Q: What is the target, and how does the starting design sit on it?

A: The target is the probable chemoreceptor glutamine deamidase CheD from Bacteria division WOR-3. The design is an 89-residue minibinder. All structures and binding effects here are model predictions, not experimental findings.

Target: MESKRVGIGEICVRQGEALLSANGVGSCIVIILYESEKRVGGLAHCLLPTGDNESFKYPKGAIKGMLQRMEKMGADMKQIVAKLVGGASMFSGFKGQKIGERNVIETRRELNDLGIPIVAEDVFGNWGRTIFFNVNNGEVRVRSFQHGEKVL

Starting design: MTLEKKEEIAVKMYKKGRKAYKGDKYDDTGFDIDDLSKEEVRDMIEFLRDMADSGDFSLIAESTGINDSEEIYEGIILDAKFALEDKLQ

Predicted complex (target, then binder):
């Protein structure tokens, strides 16, 4: 099975037998898009909530980029669903605007505007996460030291 | 701020972040970024950004004795920078 780590500000789209992962997920938002009939899936590791609409550092740009690649691979665009992971506040107790919350809110807004249903989330909190997305079956495993493993 | 103070704060923030990431034991009761002035916060934002941009985490590795992957270094340091930015807002 092909394995790919998706870094901060990157996207990756694969079809069939592939495992996509993201390490070091704190306030960043990981956006997973999946079309189960063709087994086409993408993972984006977004850093910031708003900015240049063409950059993969932002949900809007990353979602656009993943959708374009999924379409080229034959995904049925009406069947794409999303899963979201991240948006933590790892330094809780500090005052101010929380970037992790904004990452989640902007991602939800963009997906809603595009009509893409969010079918699972593991968001917010004050802990770091590692994500494994199995494109072959759509399964998302989320690991954290504090809360063990969760399947989305 | 002096370079020495910036380095001290960066290591403390990294250890606090690693507590959240890996469950490390770290007594953070003596450290509070709310005690930093806005100017000191701006200095630290710049310092952490430069560390992340360069990919040179040797300060952290030497001070902690830990050899984390680049993704873990980058993730924690960027989260620390974002927390400081959130404080300024």
């Amino acid at each position: 099975m092909e394995s790919k780590r998706v870094g901060i500000g990157e996207i990756c789209v694969r079809q069939g037998e592939a495992l996509l992962s993201a390490n070091g997920v704190g306030s960043c938002i990981v956006i997973i898009l999946y079309e189960s009939e063709k087994r086409v899936g993408g993972l984006a590791h977004c850093l910031l909530p708003t900015g240049d609409n063409e950059s993969f550092k932002y949900p809007k740009g990353a979602i656009k980029g993943m959708l374009q690649r999924m379409e080229k691979m034959g995904a049925d665009m009406k069947q794409i669903v999303a899963k979201l992971v991240g948006g933590a506040s790892m330094f809780s107790g500090f005052k101010g605007q929380k970037i992790g919350e904004r990452n989640v809110i902007e991602t939800r807004r963009e997906l809603n505007d595009l009509g893409i249903p969010i079918v699972a989330e593991d968001v917010f909190g004050n802990w770091g996460r590692t994500i494994f997305f199995n494109v072959n079956n759509g399964e998302v495993r989320v690991r954290s030291f504090q809360h063990g493993e969760k399947v989305l | 701020m002096t370079l020495e103070k910036k380095e001290e704060i960066a290591v403390k923030m990294y250890k606090k972040g690693r507590k959240a990431y890996k469950g490390d034991k770290y007594d953070d009761t003596g450290f509070d970024i709310d005690d930093l002035s806005k100017e000191e916060v701006r200095d630290m934002i710049e310092f952490l950004r430069d560390m992340a941009d360069s990919g040179d985490f040797s300060l952290i590795a030497e001070s902690t004795g830990i050899n984390d992957s680049e993704e873990i270094y980058e993730g924690i340091i960027l989260d620390a920078k974002f927390a400081l930015e959130d404080k300024l807002q």

The binder's first helix lies against target Met90, Phe91 and Gly128. Its fourth runs from target Arg5 and Ile8, past Ser27, to Leu47, Leu48 and Ile99. Replacements are always in the binder, and carry forward only if the candidate beats the running best.

Q: What is the expected effect of K19T/I33M/D86P/K87M?

A: It is expected to diminish binding greatly. No reliable pose emerges. Binder Ile33 originally touches target Phe94, and binder Asp86 meets target Gln97 and Lys98. Proline may disrupt the fourth helix, though the four replacements cannot be separated.

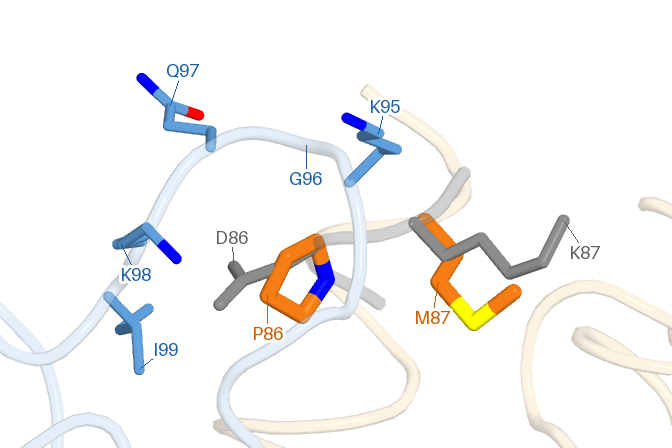
D86P/K87M overlaid on the earlier pose near target Gln97 and Lys98, with old side chains gray, new ones orange and target residues blue. In every panel, a dashed line is a polar contact in that particular model; the text goes by what most predictions agree on, which may be fewer bonds.

Q: Is L78Y/D79T predicted to improve on the running best?

A: No, it is a large step backward, with no dependable placement. Binder Asp79 hydrogen-bonds to the side chain and backbone of target Ser27, which uncharged threonine may not manage. Tyrosine may also crowd target Leu47, where binder Leu78 rests.

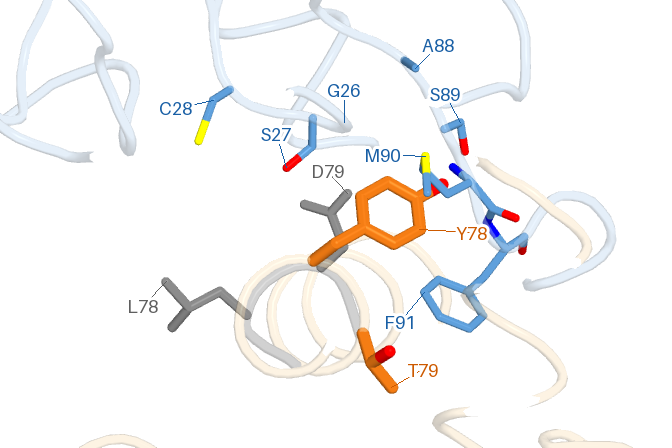
L78Y/D79T overlaid on the earlier pose near target Ser27, Met90 and Phe91.

Q: How would S69D/E74K change engagement with the target?

A: It strengthens predicted engagement and becomes the running best. In a binder loop, Ser69 only grazes target Asn23, whereas Asp69 hydrogen-bonds to it and forms a salt bridge with target Arg5. That plausibly explains the gain, since binder position 74 touches target Ile8 either way.

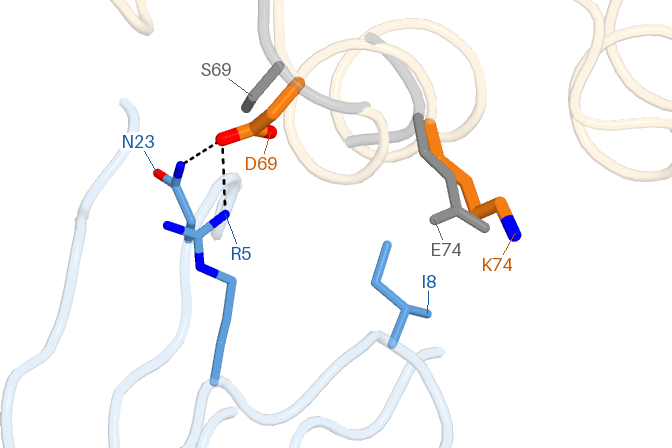
S69D/E74K beside target Arg5, Ile8 and Asn23.

Q: Does Y21F/D86F hurt binding?

A: Yes, predicted binding suffers. Lacking a hydroxyl, binder Phe21 still meets target Met90 but loses hydrogen bonds to the backbone of target Gly24 and Gly26. Binder Phe86 likewise gives up a bond to target Lys98's backbone. Either loss could matter.

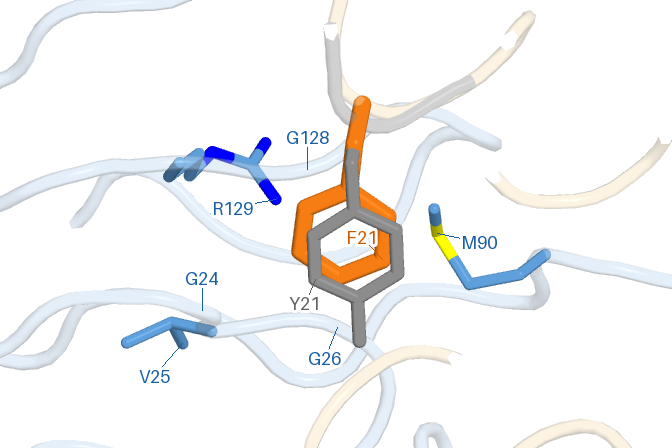
Y21F beside target Gly24, Gly26 and Met90.

Q: Is D69L/D86T stronger or weaker than the running best?

A: Much weaker in the prediction, which finds no convincing pose. Leucine cannot reproduce binder Asp69's polar links to target Arg5 and Asn23, and threonine may lose binder Asp86's bond to target Lys98.

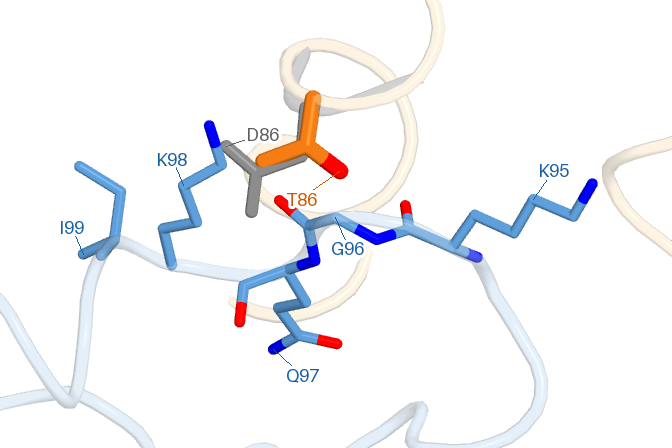
D86T overlaid on the earlier pose near target Gly96, Gln97 and Lys98.

Q: If I introduce Y26K/E71D, does binding go down?

A: No, predicted binding goes up, and both replacements are kept. Binder position 26 has no lasting contact either way. The shorter binder Asp71 keeps target Asn23 but loses the salt bridge to target Arg5. A backbone bond to target Gly128 shifts from binder Ala20 to Tyr21, Ala20 releases target Gln146, and binder Lys25 bonds to target Asn126. These mixed changes offer no clear explanation.

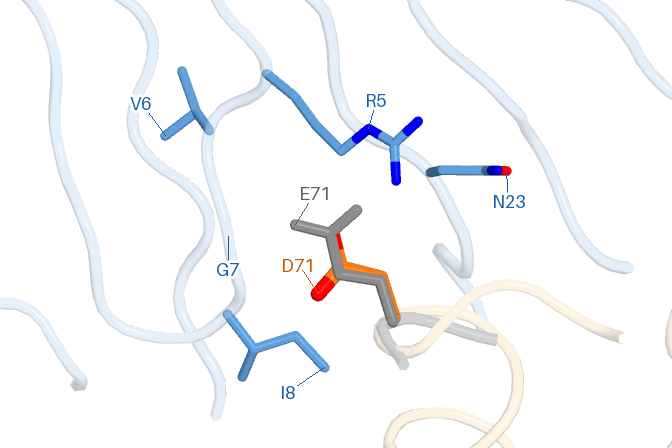
E71D beside target Arg5 and Asn23.

Q: What should I expect from G75A/I76E/A80V/K87R?

A: Sharply diminished binding is expected, with no trustworthy pose. Binder Gly75 sits near target Ile8 and Gly24, and binder Ala80 against target Phe91. Larger side chains might crowd these spots, while Glu76 would put charge near that same aromatic ring.

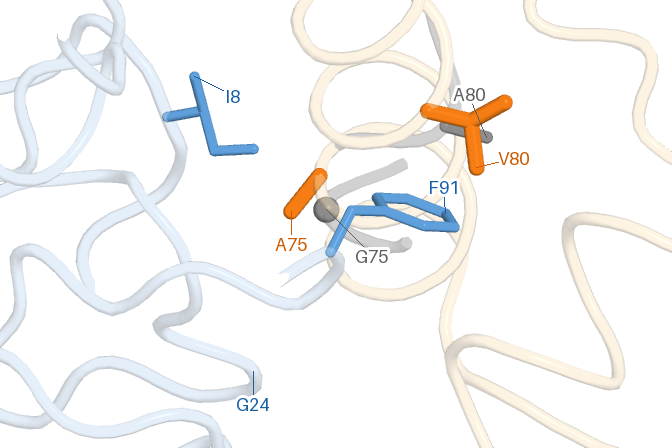
G75A/A80V beside target Ile8, Gly24 and Phe91.

Q: Is G17E/D79L/A80E/F82N predicted to be an improvement?

A: No, it falls far behind and has no reliable placement. Leucine cannot make binder Asp79's bonds to target Ser27. Asparagine replaces binder Phe82's hydrophobic ring against target Leu47, Leu48 and Ile99, and both glutamates would bring charge toward target Phe91. Any of these could contribute.

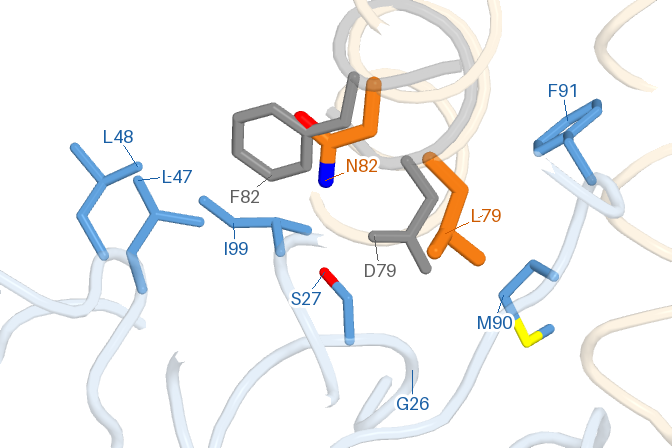
D79L/F82N overlaid on the earlier pose near target Ser27, Leu47, Leu48 and Ile99.

Q: How would K25E/D32S/E62D/K74E change engagement?

A: Predicted engagement strengthens, making this the running best. Binder Glu25 only brushes target Asn126, losing lysine's hydrogen bond, and binder positions 32 and 62 stay off the interface. Binder position 74 returns to glutamate, still against target Ile8. The contacts do not explain the gain.

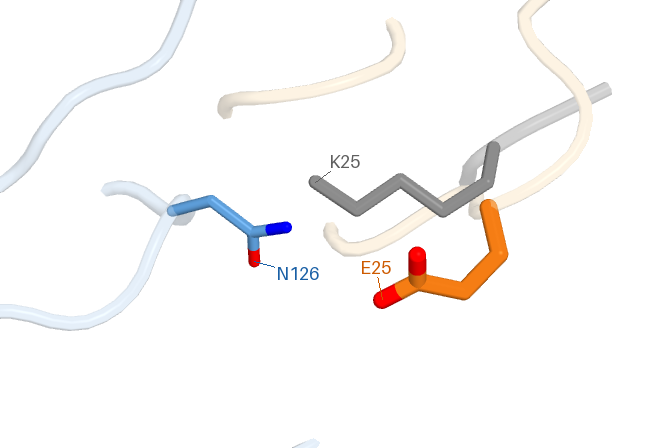
K25E beside target Asn126.

Q: Before I order K16Q/I72D, does it hurt binding?

A: Yes, badly, according to the prediction. Binder Gln16 only grazes target Phe91. Binder position 72 trades packing against target Asn23 for a hydrogen bond to target Gly24's backbone, while binder Tyr21 loses its hold on target Gly128's backbone and Phe145. The new bond may come at the price of unsettling that tyrosine.

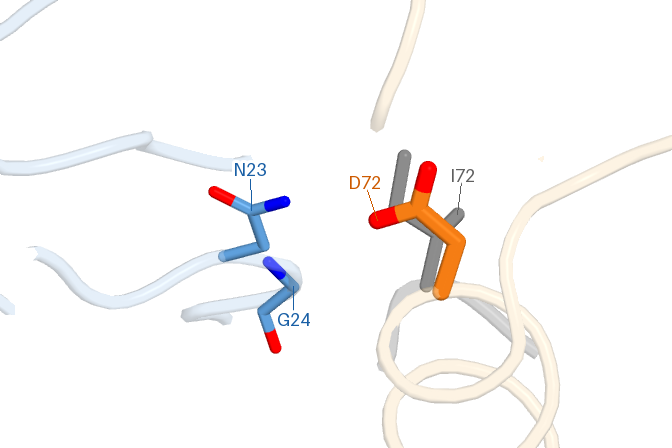
I72D beside target Asn23 and Gly24.

Q: Is K22Y/A80P a stronger or weaker binder?

A: It is predicted to be far weaker, with no settled pose. Binder Lys22 lies against target Phe145, which a tyrosine could in principle also do. Proline seems the likelier problem, as it may kink the fourth helix where binder Ala80 meets target Phe91.

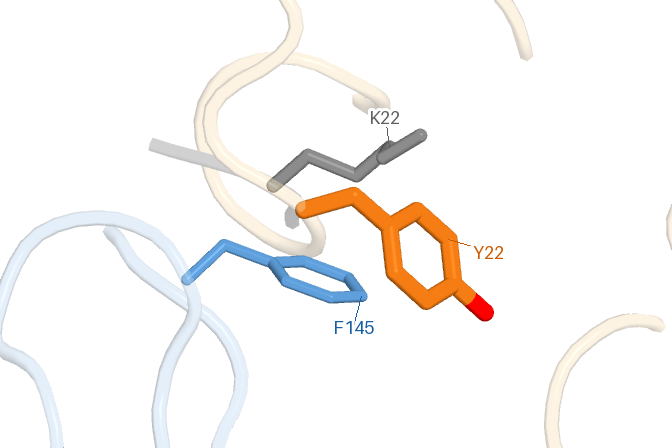
K22Y beside target Phe145.

Q: With Y21F/L78E/F82E/D86L, does binding go down?

A: Yes, predicted binding drops steeply, and the placement is uncertain. Binder Tyr21 again loses its hydroxyl. Glutamates replace binder Leu78 and Phe82, probably a poor match for the hydrophobic patch around target Leu47.

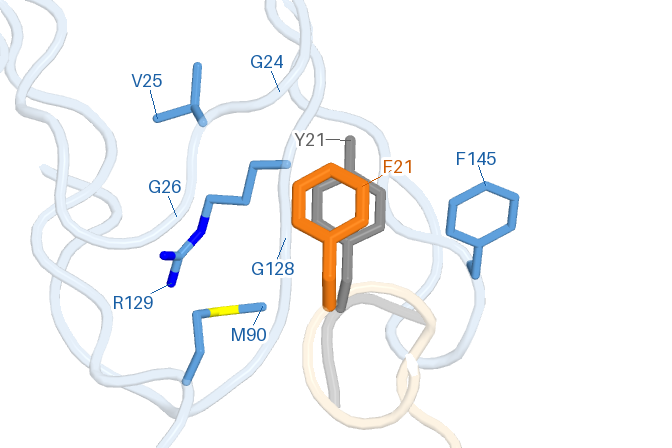
Y21F beside target Gly24, Met90 and Phe145.

Q: What is the expected effect of D79E/A80I?

A: It is expected to diminish binding. Binder Glu79 keeps both bonds to target Ser27 but loses contact with target Phe91, which binder Ile80 still touches. The right chemistry survives, so the extra bulk at either position may be the cost.

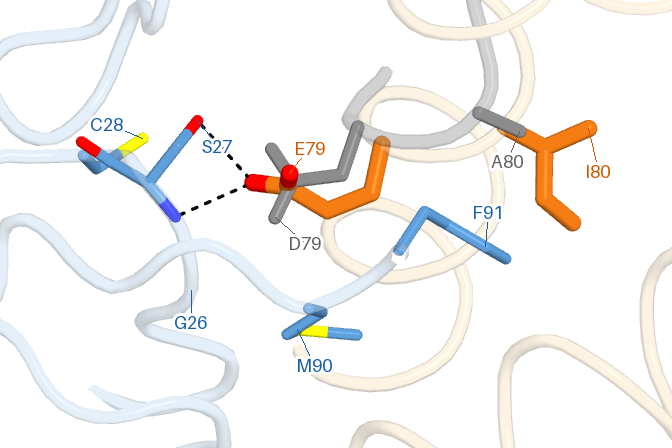
D79E/A80I beside target Ser27, Met90 and Phe91.

Q: Is F82V/A83K predicted to beat the running best?

A: No, it is a major step backward. Binder Val82 reaches the same three hydrophobic target residues with a smaller side chain. Binder Lys83 keeps target Phe91 and adds bonds to the backbone of target Phe94 and Lys95, while binder Leu78 slips from target Leu47 to Ile8. Looser packing may outweigh the added bonds.

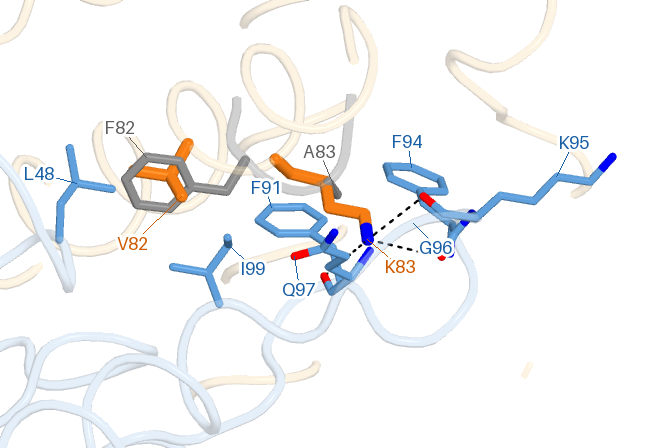
F82V/A83K beside target Leu48, Phe91, Phe94 and Ile99.

Q: How would M13R/E74D change engagement?

A: It greatly weakens predicted engagement, leaving no credible pose. Arginine would put charge where binder Met13 skims target Phe91. Aspartate is shorter and less helix-friendly than the glutamate or lysine that reach target Ile8 from binder position 74. Either could be responsible.

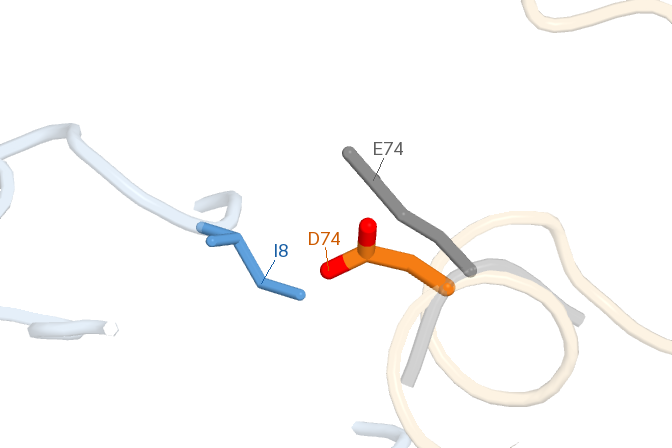
E74D overlaid on the earlier pose near target Ile8.

Q: Does Y21A/A80E hurt binding?

A: Yes, predicted binding suffers severely, and no firm pose appears. Alanine removes binder Tyr21's hydroxyl and the ring lying against target Gly24, Met90, Gly128 and Phe145. Binder Glu80 would also set a charge against target Phe91.

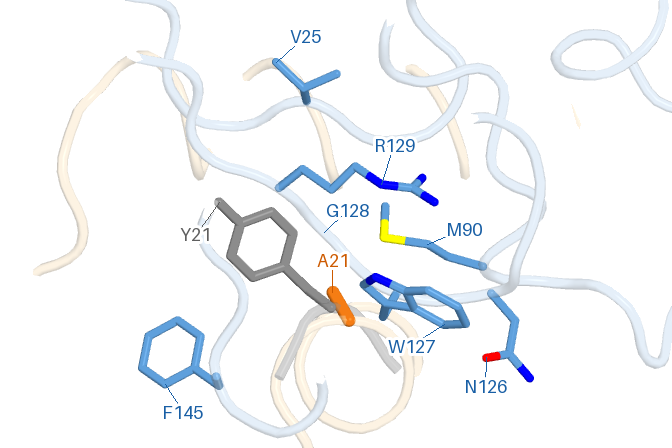
Y21A overlaid on the earlier pose near target Met90, Gly128 and Phe145.

Q: Is L78I/Q89M stronger or weaker?

A: Weaker, as modelled. Binder Ile78 keeps target Leu47 and adds target Ile8, while binder position 89 stays clear of the target. The contacts do not explain the loss, though branched isoleucine may suit the helix less well.

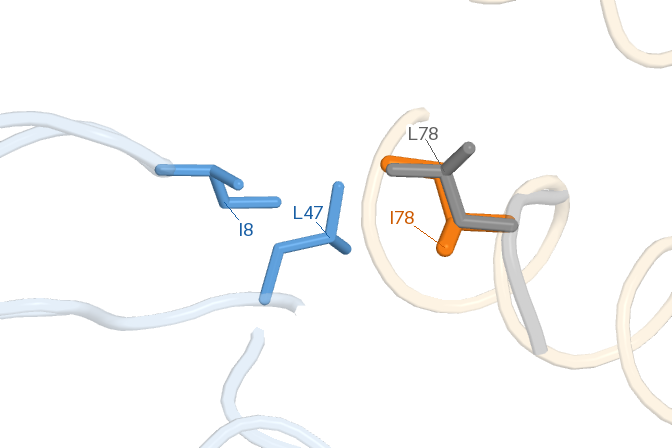
L78I beside target Ile8 and Leu47.

Q: Which design is best overall?

A: The one carrying K25E/Y26K/D32S/E62D/S69D/E71D. It is predicted to be far better than the start, with a confidently modelled interface.

Final design: MTLEKKEEIAVKMYKKGRKAYKGDEKDDTGFSIDDLSKEEVRDMIEFLRDMADSGDFSLIADSTGINDDEDIYEGIILDAKFALEDKLQ

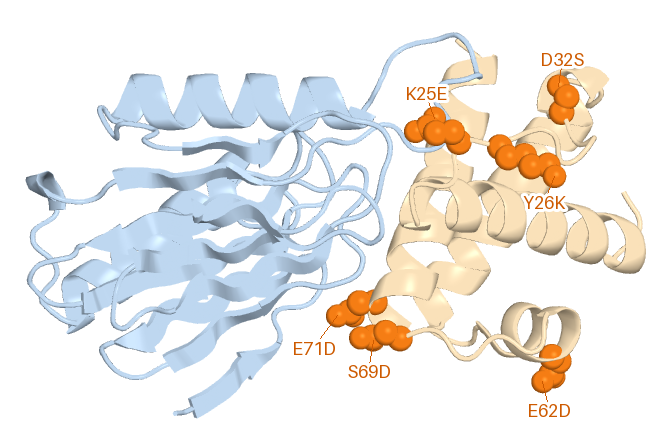
The final complex, with the target pale blue, the binder pale orange and side chains that differ from the start as orange spheres.

Q: What does this target want from a binder?

A: The predictions favor tyrosine at binder position 21, packing on target Met90 and Phe145 and bonding near target Gly24. They favor aspartate at binder position 79 for target Ser27, and acids at 69 and 71 for target Arg5, with which both form salt bridges in the final model. Binder Leu78 and Phe82 cover the hydrophobic patch around target Leu47, binder Ile72 rests on target Asn23, and small alanines at binder positions 80 and 83 fit against target Phe91.

They disfavor proline in the fourth helix, charge or added bulk against target Phe91, and trading hydrophobic packing for extra hydrogen bonds. Because every candidate combines replacements, these preferences remain inferences.